Scientist: The target is an AAA family ATPase from Bifidobacterium breve.

Target sequence: MARIDLMNNERARSFFDGDLDVSRILRNISLETGVPITTDTLVLLDEIQECPRALTALKYFCEDAREYHVIATGSYMGIARHAGRTRSAKSVR

Starting binder: PPPPPKTMIILHGKFNKKVREQAVEVLREKLPNYTVETKGDKIIIRNDDETVIIDLDDPGLQEIVLN

The predicted pose of the binder on its target:
Amino acid sequence: MARIDLMNNERARSFFDGDLDVSRILRNISLETGVPITTDTLVLLDEIQECPRALTALKYFCEDAREYHVIATGSYMGIARHAGRTRSAKSVR
Amino acid sequence: PPPPPKTMIILHGKFNKKVREQAVEVLREKLPNYTVETKGDKIIIRNDDETVIIDLDDPGLQEIVLN
């Protein structure tokens, strides 16, 4: 598992500046964590609310990195896409 | 009363068998008040009030917000 805490790692937040090249981002994550990123590696981006461009990058991963496994977690901070729009089982309560 | 904190989880890509157990462990770590279990290609996240199902065979991006 390659885990990055985006709250406490400003260098990792900078990986998502500029163009969102999937190969470059994954290589930087591998170098930062010391974990090879393969199609058998879980990548965990923690505190994703600290890096909104990382959310944008995940959308590009759908086109270029479908074979990779990424989980992003964080506190819900009113990200507009998620404010009542996620509509999981709880959204109508 | 203050609103309870909410947890956002975003999953990208198909999760093959080698990483599915790690994904479940992460979900259990982040959602200690939920039961997290797998059935086939799906993760079932539930408590007394709600149930959310994640499709591990979905190559796209899945976003959930839980209390």
């Amino acid at each position: 598992m390659a885990r990055i805490d985006l709250m406490n790692n400003e260098r990792a937040r900078s990986f998502f500046d500029g163009d969102l090249d999937v190969s470059r981002i994954l290589r930087n994550i591998s170098l930062e964590t010391g974990v090879p990123i393969t199609t058998d590696t879980l990548v965990l981006l923690d505190e994703i609310q600290e890096c909104p461009r990382a959310l944008t990058a995940l959308k590009y991963f759908c086109e270029d990195a479908r074979e990779y496994h990424v989980i992003a977690t964080g506190s819900y901070m009113g990200i507009a896409r998620h404010a009542g729009r996620t509509r999981s089982a709880k959204s109508v309560r | 009363p203050p609103p309870p904190p909410k947890t956002m989880i975003i999953l990208h890509g198909k999760f093959n068998k080698k990483v599915r157990e790690q994904a479940v462990e992460v979900l259990r770590e982040k959602l200690p008040n939920y039961t997290v279990e797998t059935k086939g290609d799906k993760i079932i996240i539930r408590n007394d009030d709600e149930t959310v199902i994640i499709d591990l065979d979905d190559p796209g991006l899945q976003e959930i917000v839980l209390n």

Colleague: All structures and binding outcomes here are computed predictions, not measurements.

Scientist: The first mutant binder has histidine in place of Phe15, aspartate in place of Glu29 and threonine in place of Val52. On the target, Phe15 rests against Leu42, His69 and Ile71, Glu29 pairs with Arg3, and Val52 grazes Ala89. What happens?

Colleague: Predicted affinity is about the same, so the starting binder remains our reference. His15 only brushes the target, and the other two make no lasting contact. The contacts don't explain why these losses cost so little.

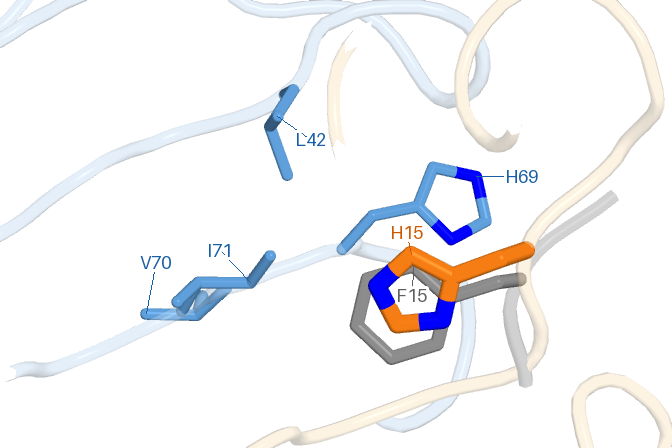
Histidine (orange) in place of the binder's Phe15 (gray), with target Leu42, His69, Val70 and Ile71 (blue). Here and below, any dashes link polar atoms that lie close in one sampled model; the text follows the consensus of the predictions, so the two can differ.

Scientist: What about histidine in place of Lys14 and lysine in place of Asn16? In this loop, Lys14's backbone hydrogen-bonds to target His69, and Asn16 to target Thr39 and Asp40.

Colleague: The mutant ranks level with the reference, which stays. The backbone bond survives, and Lys16 holds target Thr39 while forming a salt bridge with Asp40, probably an even trade.

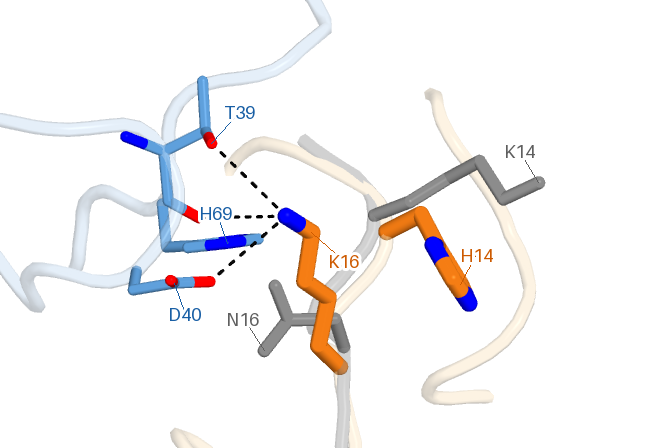
Histidine and lysine in place of Lys14 and Asn16, beside target Thr39, Asp40 and His69.

Scientist: And lysine in place of Glu50, with alanine in place of Val52? Both original strand residues just skim target Ala89.

Colleague: Predicted affinity hardly moves, and neither is kept. The replacements don't engage the target, and there was apparently little to lose.

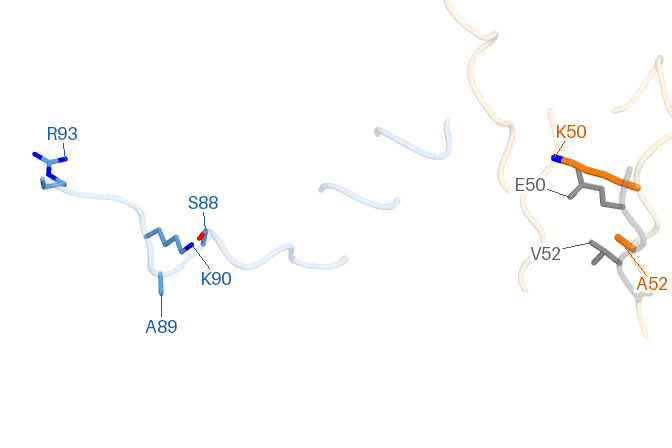
Lysine and alanine in place of Glu50 and Val52, with target Ala89 and Lys90.

Scientist: Take isoleucine in place of both Leu61 and Glu63, and phenylalanine in place of Leu66. Along this strand, Leu61 touches target Leu58, Glu63 grazes target Thr86, and Leu66 has no regular partner.

Colleague: Predicted affinity increases, making this the reference. Ile61 reaches target Cys62 as well as Leu58, and binder Ile10 now lies against target Ala72. Contacts at the other mutated positions change little. A snugger hydrophobic fit may be responsible, though no mutation is isolated.

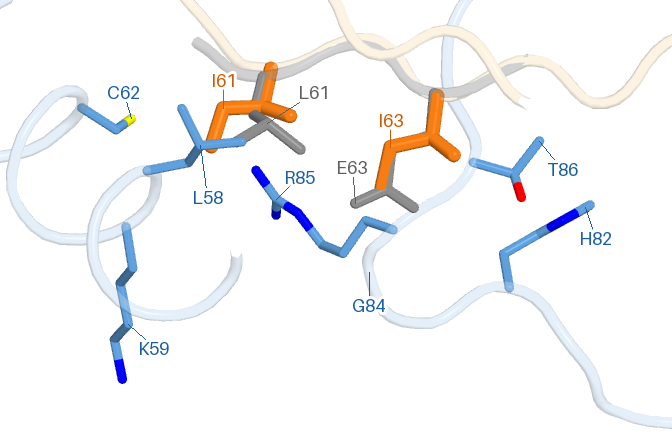
Isoleucines in place of Leu61 and Glu63, with target Leu58, Cys62 and Thr86.

Scientist: How about leucine in place of Ile9 and tryptophan in place of His12, in the first strand? Ile9 skims target Ile71 through Thr73. His12 sits against target Phe61, Cys62 and Val70, hydrogen-bonding to the backbone of Phe61, Ala65 and Val70.

Colleague: That ranks worse and is dropped. Leu9 meets target Ile71 and Trp12 adds target Leu58, but the histidine's hydrogen bonds vanish. Extra hydrophobic bulk may be a poor exchange for polar anchoring.

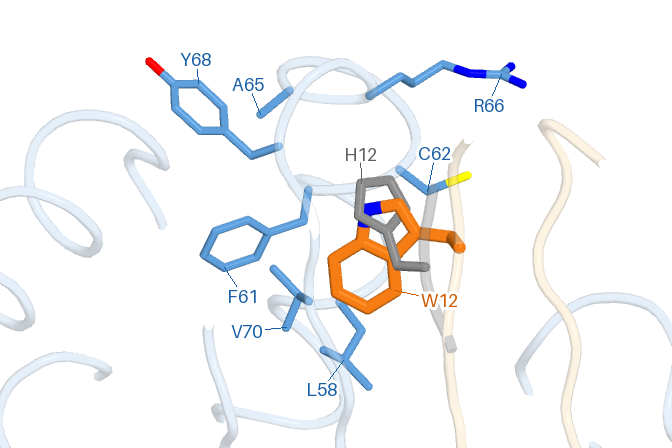
Tryptophan in place of His12, among target Leu58, Phe61, Cys62, Ala65 and Val70.

Scientist: Suppose we have histidine in place of Lys6, leucine in place of Phe15 and phenylalanine in place of Gln22. On the target, Lys6 holds Tyr76, Phe15 covers Leu42, His69 and Ile71, and Gln22 bonds to Met1's backbone.

Colleague: Predicted affinity is lower, so the reference stands. His6 preserves the old contacts, Leu15 retains only target His69, and Phe22 gains target Leu42 but cannot make glutamine's hydrogen bond. Since histidine at position 15 was tolerated, lost packing there may not be the whole explanation.

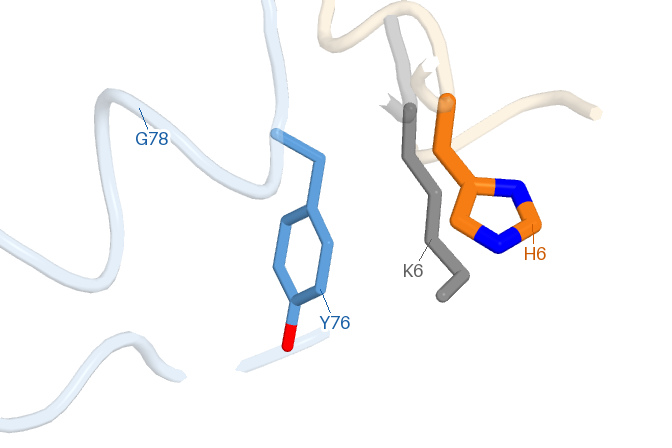
Histidine in place of Lys6, near target Tyr76 and Gly78.

Scientist: What of threonine in place of Ile53, arginine in place of Gln62 and isoleucine in place of Val65? Ile53 touches target Val92, Val65 touches target Tyr76, and Gln62 is unengaged.

Colleague: The ranking is essentially unchanged, and none carries forward. Ile65 keeps the tyrosine contact, while Thr53 and Arg62 have no stable partner, suggesting that Ile53's contact is dispensable here.

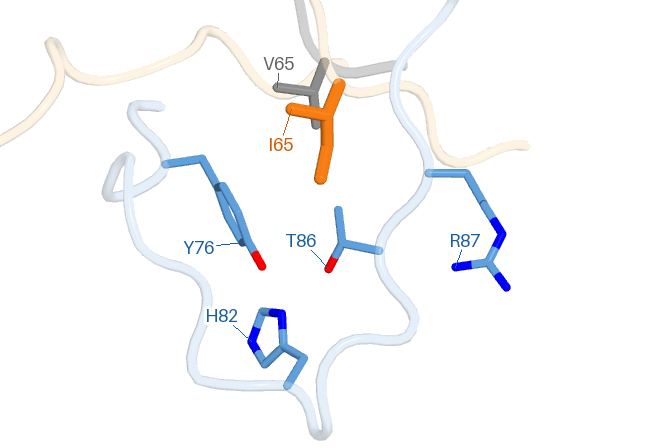
Isoleucine in place of Val65, with target Tyr76, His82, Thr86 and Arg87.

Scientist: Consider lysine in place of His12 and aspartate in place of Glu29. His12 occupies the site by target Phe61, Cys62 and Val70, and Glu29 pairs with target Arg3.

Colleague: Predicted affinity is higher, and this becomes the reference. Lys12 keeps the packing and hydrogen-bonds to the target backbone at Ala65, Arg66, Tyr68 and Val70, while Asp29 loses the salt bridge. Lysine plausibly suits the site because its hydrocarbon stem lies along nonpolar residues while its amine reaches carbonyls, though the mutations aren't separated.

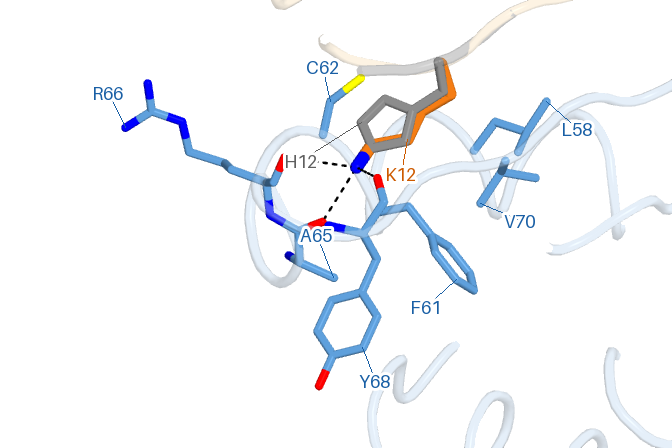
Lysine in place of His12, among target Phe61, Cys62, Ala65, Arg66, Tyr68 and Val70.

Scientist: And isoleucine in place of Val26, with threonine in place of Ile53? From the binder's helix, Val26 contacts target Leu44, while Ile53 now just brushes target Ala89.

Colleague: No real change in predicted affinity, so the reference holds. Ile26 spreads onto target Met1, Leu42 and Ile71, and Thr53 stands clear. It isn't evident why the wider contact earns nothing.

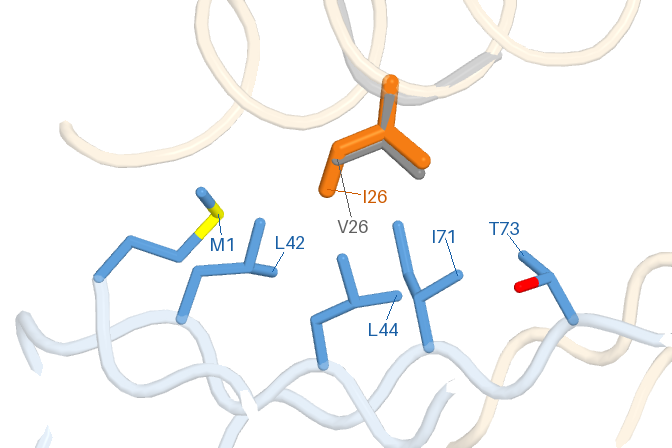
Isoleucine in place of Val26, facing target Met1, Leu42, Leu44 and Ile71.

Scientist: What about leucine in place of Ile9 and serine in place of Val19? Ile9 skims target Ile71 through Thr73, and Val19, in the helix, nestles against target Asp40, Leu42 and His69.

Colleague: Predicted affinity decreases sharply, and both are discarded. Leu9 touches target Thr73, while Ser19 hydrogen-bonds to target His69 but leaves Asp40 and Leu42. A hydroxyl may be unwelcome in this partly nonpolar spot, although Leu9 also appeared in an earlier losing mutant.

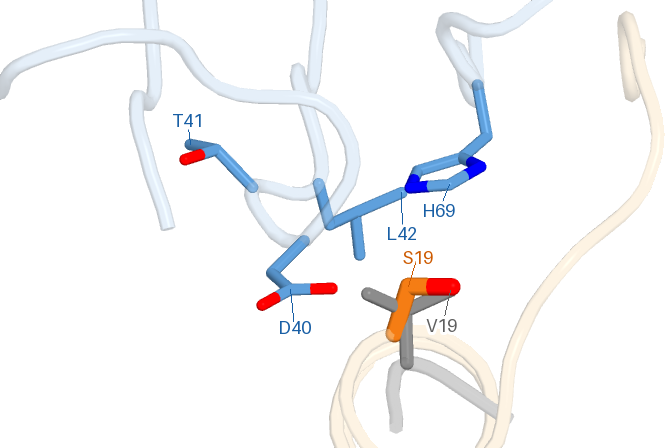
Serine in place of Val19, beside target Asp40, Thr41, Leu42 and His69.

Scientist: Then leucine in place of Val19, threonine in place of Ile53 and arginine in place of Gln62? Val19 has those same partners, Ile53 grazes target Ala89, and Gln62 is free.

Colleague: It ranks worse and is set aside. Leu19 keeps valine's partners, but binder Asn16 loses its bond to target Thr39, and binder Lys18 its packing against target Asp40. Thr53 and Arg62 are unengaged and were tolerated before, so the larger leucine probably crowds its neighbours.

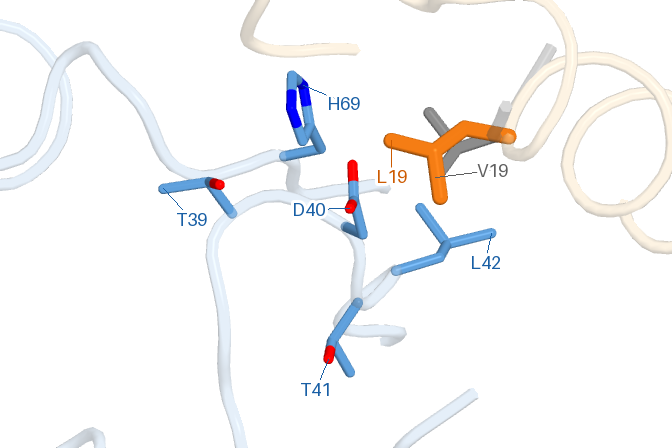
Leucine in place of Val19, beside target Thr39, Asp40, Leu42 and His69.

Scientist: How does glutamate in place of Asp29 fare with isoleucine in place of Val65? Asp29 has no lasting partner, and Val65 leans on target Tyr76.

Colleague: This mutant ranks better and takes over as the reference. Glu29 regains target Arg3, and Ile65 adds target Ala80 and a backbone hydrogen bond to Arg87. Binder Glu50 and Thr51 also engage target Arg85 through Arg87. Longer reach and fuller packing may both help, though Ile65 brought no gain in an earlier combination.

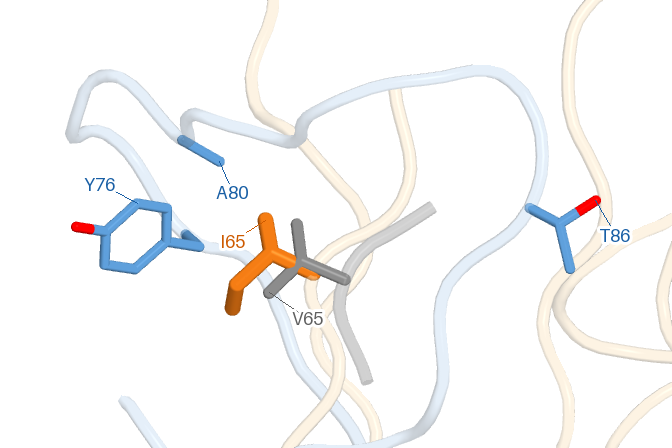
Isoleucine in place of Val65, with target Tyr76, Ala80 and Thr86.

Scientist: Take arginine in place of Ala23 and valine in place of Glu29, both in the helix. Ala23 lightly touches target Leu42 and Ile71, and Glu29 pairs with target Arg3.

Colleague: Predicted affinity is far lower, so neither stays. Arg23 presses against those hydrophobic residues, the salt bridge goes, and the binder shifts, its Phe15 leaving target Leu42 and His69. Losing that bridge was tolerable with aspartate, so I suspect the bulky, charged arginine.

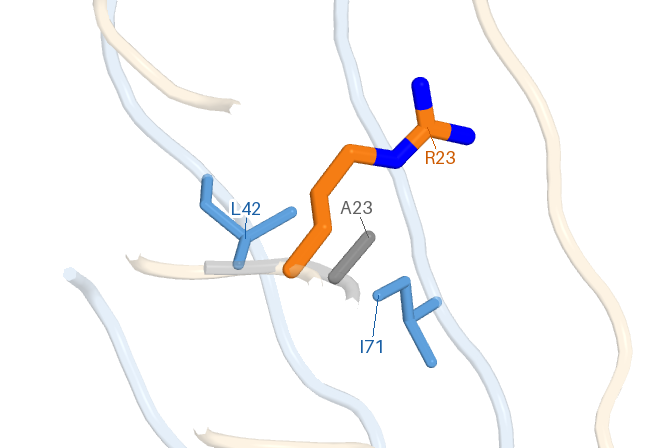
Arginine in place of Ala23, facing target Leu42 and Ile71.

Scientist: And leucine in place of Val19, isoleucine in place of Val26 and arginine in place of Gln62? On the target, Val19 contacts Asp40 through Leu42 and His69, Val26 contacts Met1 and Leu44, and Gln62 now meets Ala89.

Colleague: That ranks far worse, leaving the reference intact. Ile26 and Arg62 broaden their contacts, but Leu19 loses target Thr41, and binder Asn16 no longer bonds to target Thr39 or Asp40. Crowding by leucine again seems plausible, without being isolated.

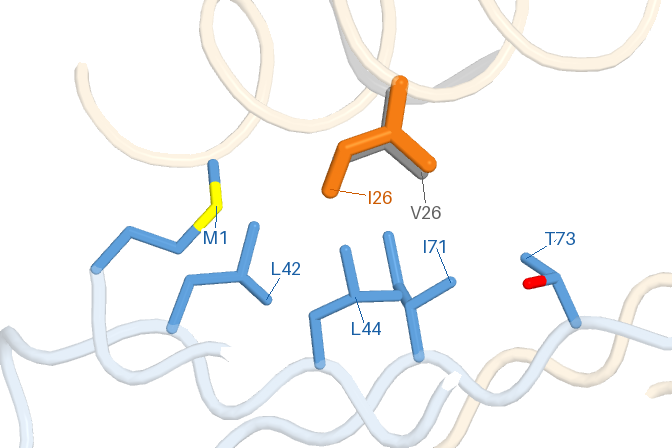
Isoleucine in place of Val26, with target Met1, Leu42, Leu44 and Ile71.

Scientist: What of tryptophan in place of Lys12 and glycine in place of Ile65? Lys12 lies along target Phe61, Cys62 and Val70 and bonds to Ala65 and Tyr68, while Ile65 covers target Tyr76 and Ala80.

Colleague: There is a large decrease in predicted affinity, and both are dropped. Trp12 lacks those hydrogen bonds, Gly65 merely grazes target Ser91, and the binder shifts. Each mutation probably removes an anchor, and glycine may also loosen the strand.

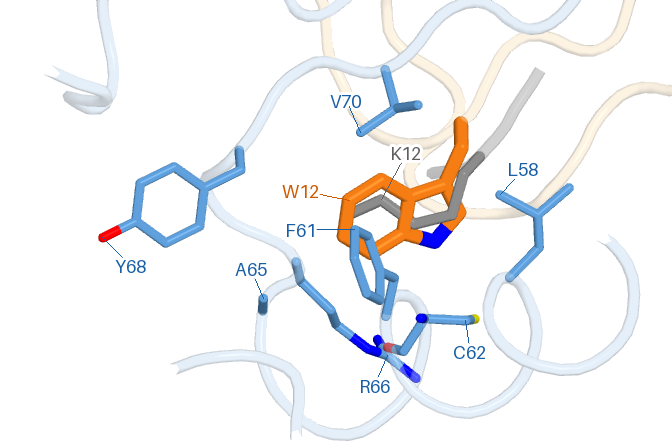
Tryptophan in place of Lys12, among target Phe61, Cys62, Ala65, Tyr68 and Val70.

Scientist: Consider arginine in place of Asp49, valine in place of Glu50 and methionine in place of Asn67. On the target, Asp49 brushes Arg85, Glu50 forms a salt bridge with Arg87, and Asn67 hydrogen-bonds to His82.

Colleague: Predicted affinity decreases, so the reference remains. None of the replacements holds the target, and the binder moves. This arginine-rich stretch of the target likely prefers acidic partners.

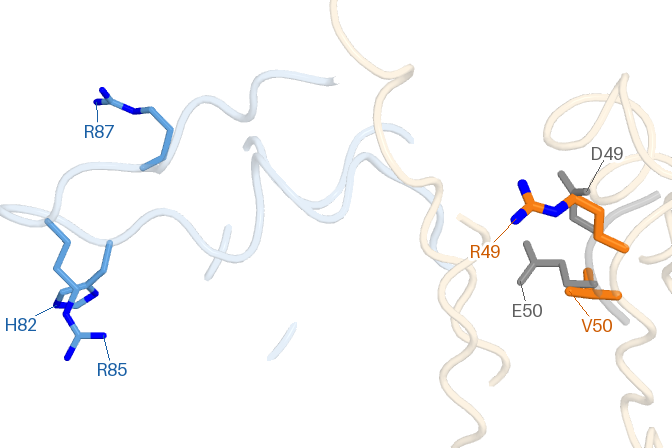
Arginine and valine in place of Asp49 and Glu50, with target His82, Arg85 and Arg87.

Scientist: How about valine in place of Ile9, asparagine in place of Lys18 and alanine in place of Val19? Ile9 skims target Ile71 through Thr73, Lys18 pairs with target Asp40, and Val19 contacts target Asp40 through Leu42 and His69.

Colleague: It ranks about the same and isn't adopted. Val9 rests on target Thr73, Asn18 hydrogen-bonds to target Asp40, and Ala19 keeps only target His69. Position 19 seems to tolerate shrinking if it stays nonpolar.

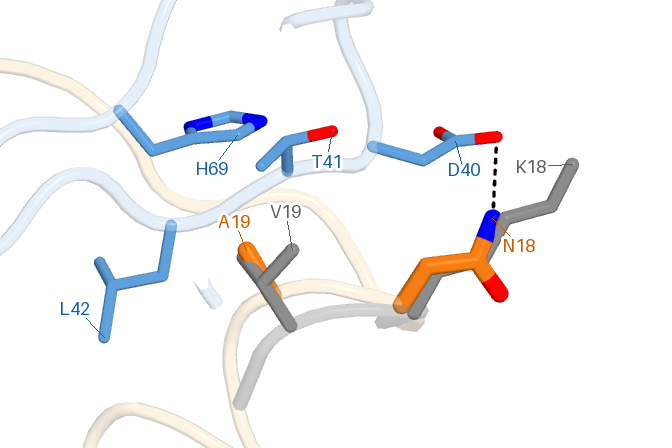
Asparagine and alanine in place of Lys18 and Val19, beside target Asp40, Leu42 and His69.

Scientist: And alanine in place of Asn16, asparagine in place of Glu50 and leucine in place of Ile63? On the target, Asn16 bonds to Thr39, Asp40 and His69, Glu50 pairs with Arg87, and Ile63 shares a backbone bond with Lys90.

Colleague: Predicted affinity is lower, and none is kept. Ala16 only brushes the old partners, Asn50 disengages, and Leu63 touches target Thr86 instead. The lost polar links are the likely cost.

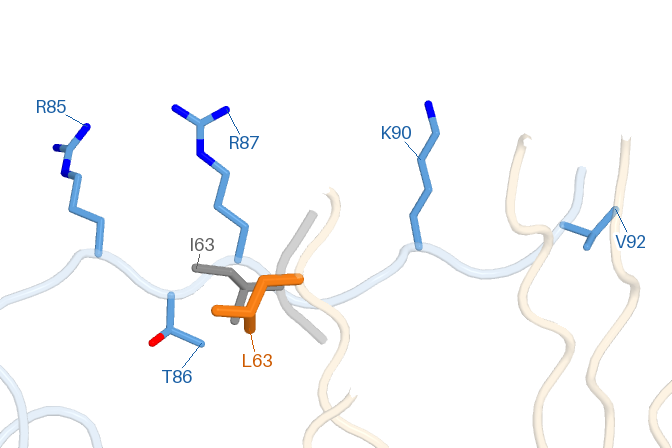
Leucine in place of Ile63, with target Thr86, Arg87 and Lys90.

Scientist: Which design is best overall?

Colleague: The current reference, which ranks far better than the start and has a confidently predicted interface. It carries Lys12, Ile61, Ile63, Ile65 and Phe66, with Glu29 restored.

Its sequence: PPPPPKTMIILKGKFNKKVREQAVEVLREKLPNYTVETKGDKIIIRNDDETVIIDLDDPGIQIIIFN

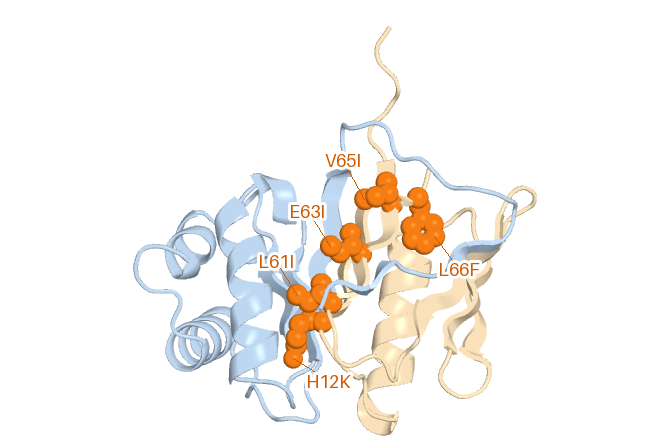
The final complex, with the target pale blue, the binder pale orange and side chains that differ from the start as orange spheres.

Scientist: So what does this target want from a binder?

Colleague: The predictions favor backbone pairing, with binder residues 6 to 12 running along target Val70 through Tyr76, and later binder strands along target Arg85 through Val92. They favor hydrophobic side chains alongside: binder Ile10 and Ile61 on target Leu58, Ile65 on target Tyr76 and Ala80, and Phe15 by target Leu42 and Ile71.

Among the binder's polar positions, they favor lysine at 12 to reach backbone carbonyls, a hydrogen-bond donor at 16 for target Thr39 and Asp40, and glutamate at 50 once it can reach target Arg87. Glutamate at 29, facing target Arg3, appears less essential.

Because the mutations came in groups, the cautions are inferences. Keep binder position 19 small and nonpolar, and avoid tryptophan at 12, a large charged residue at 23, glycine at 65 and possibly leucine at 9.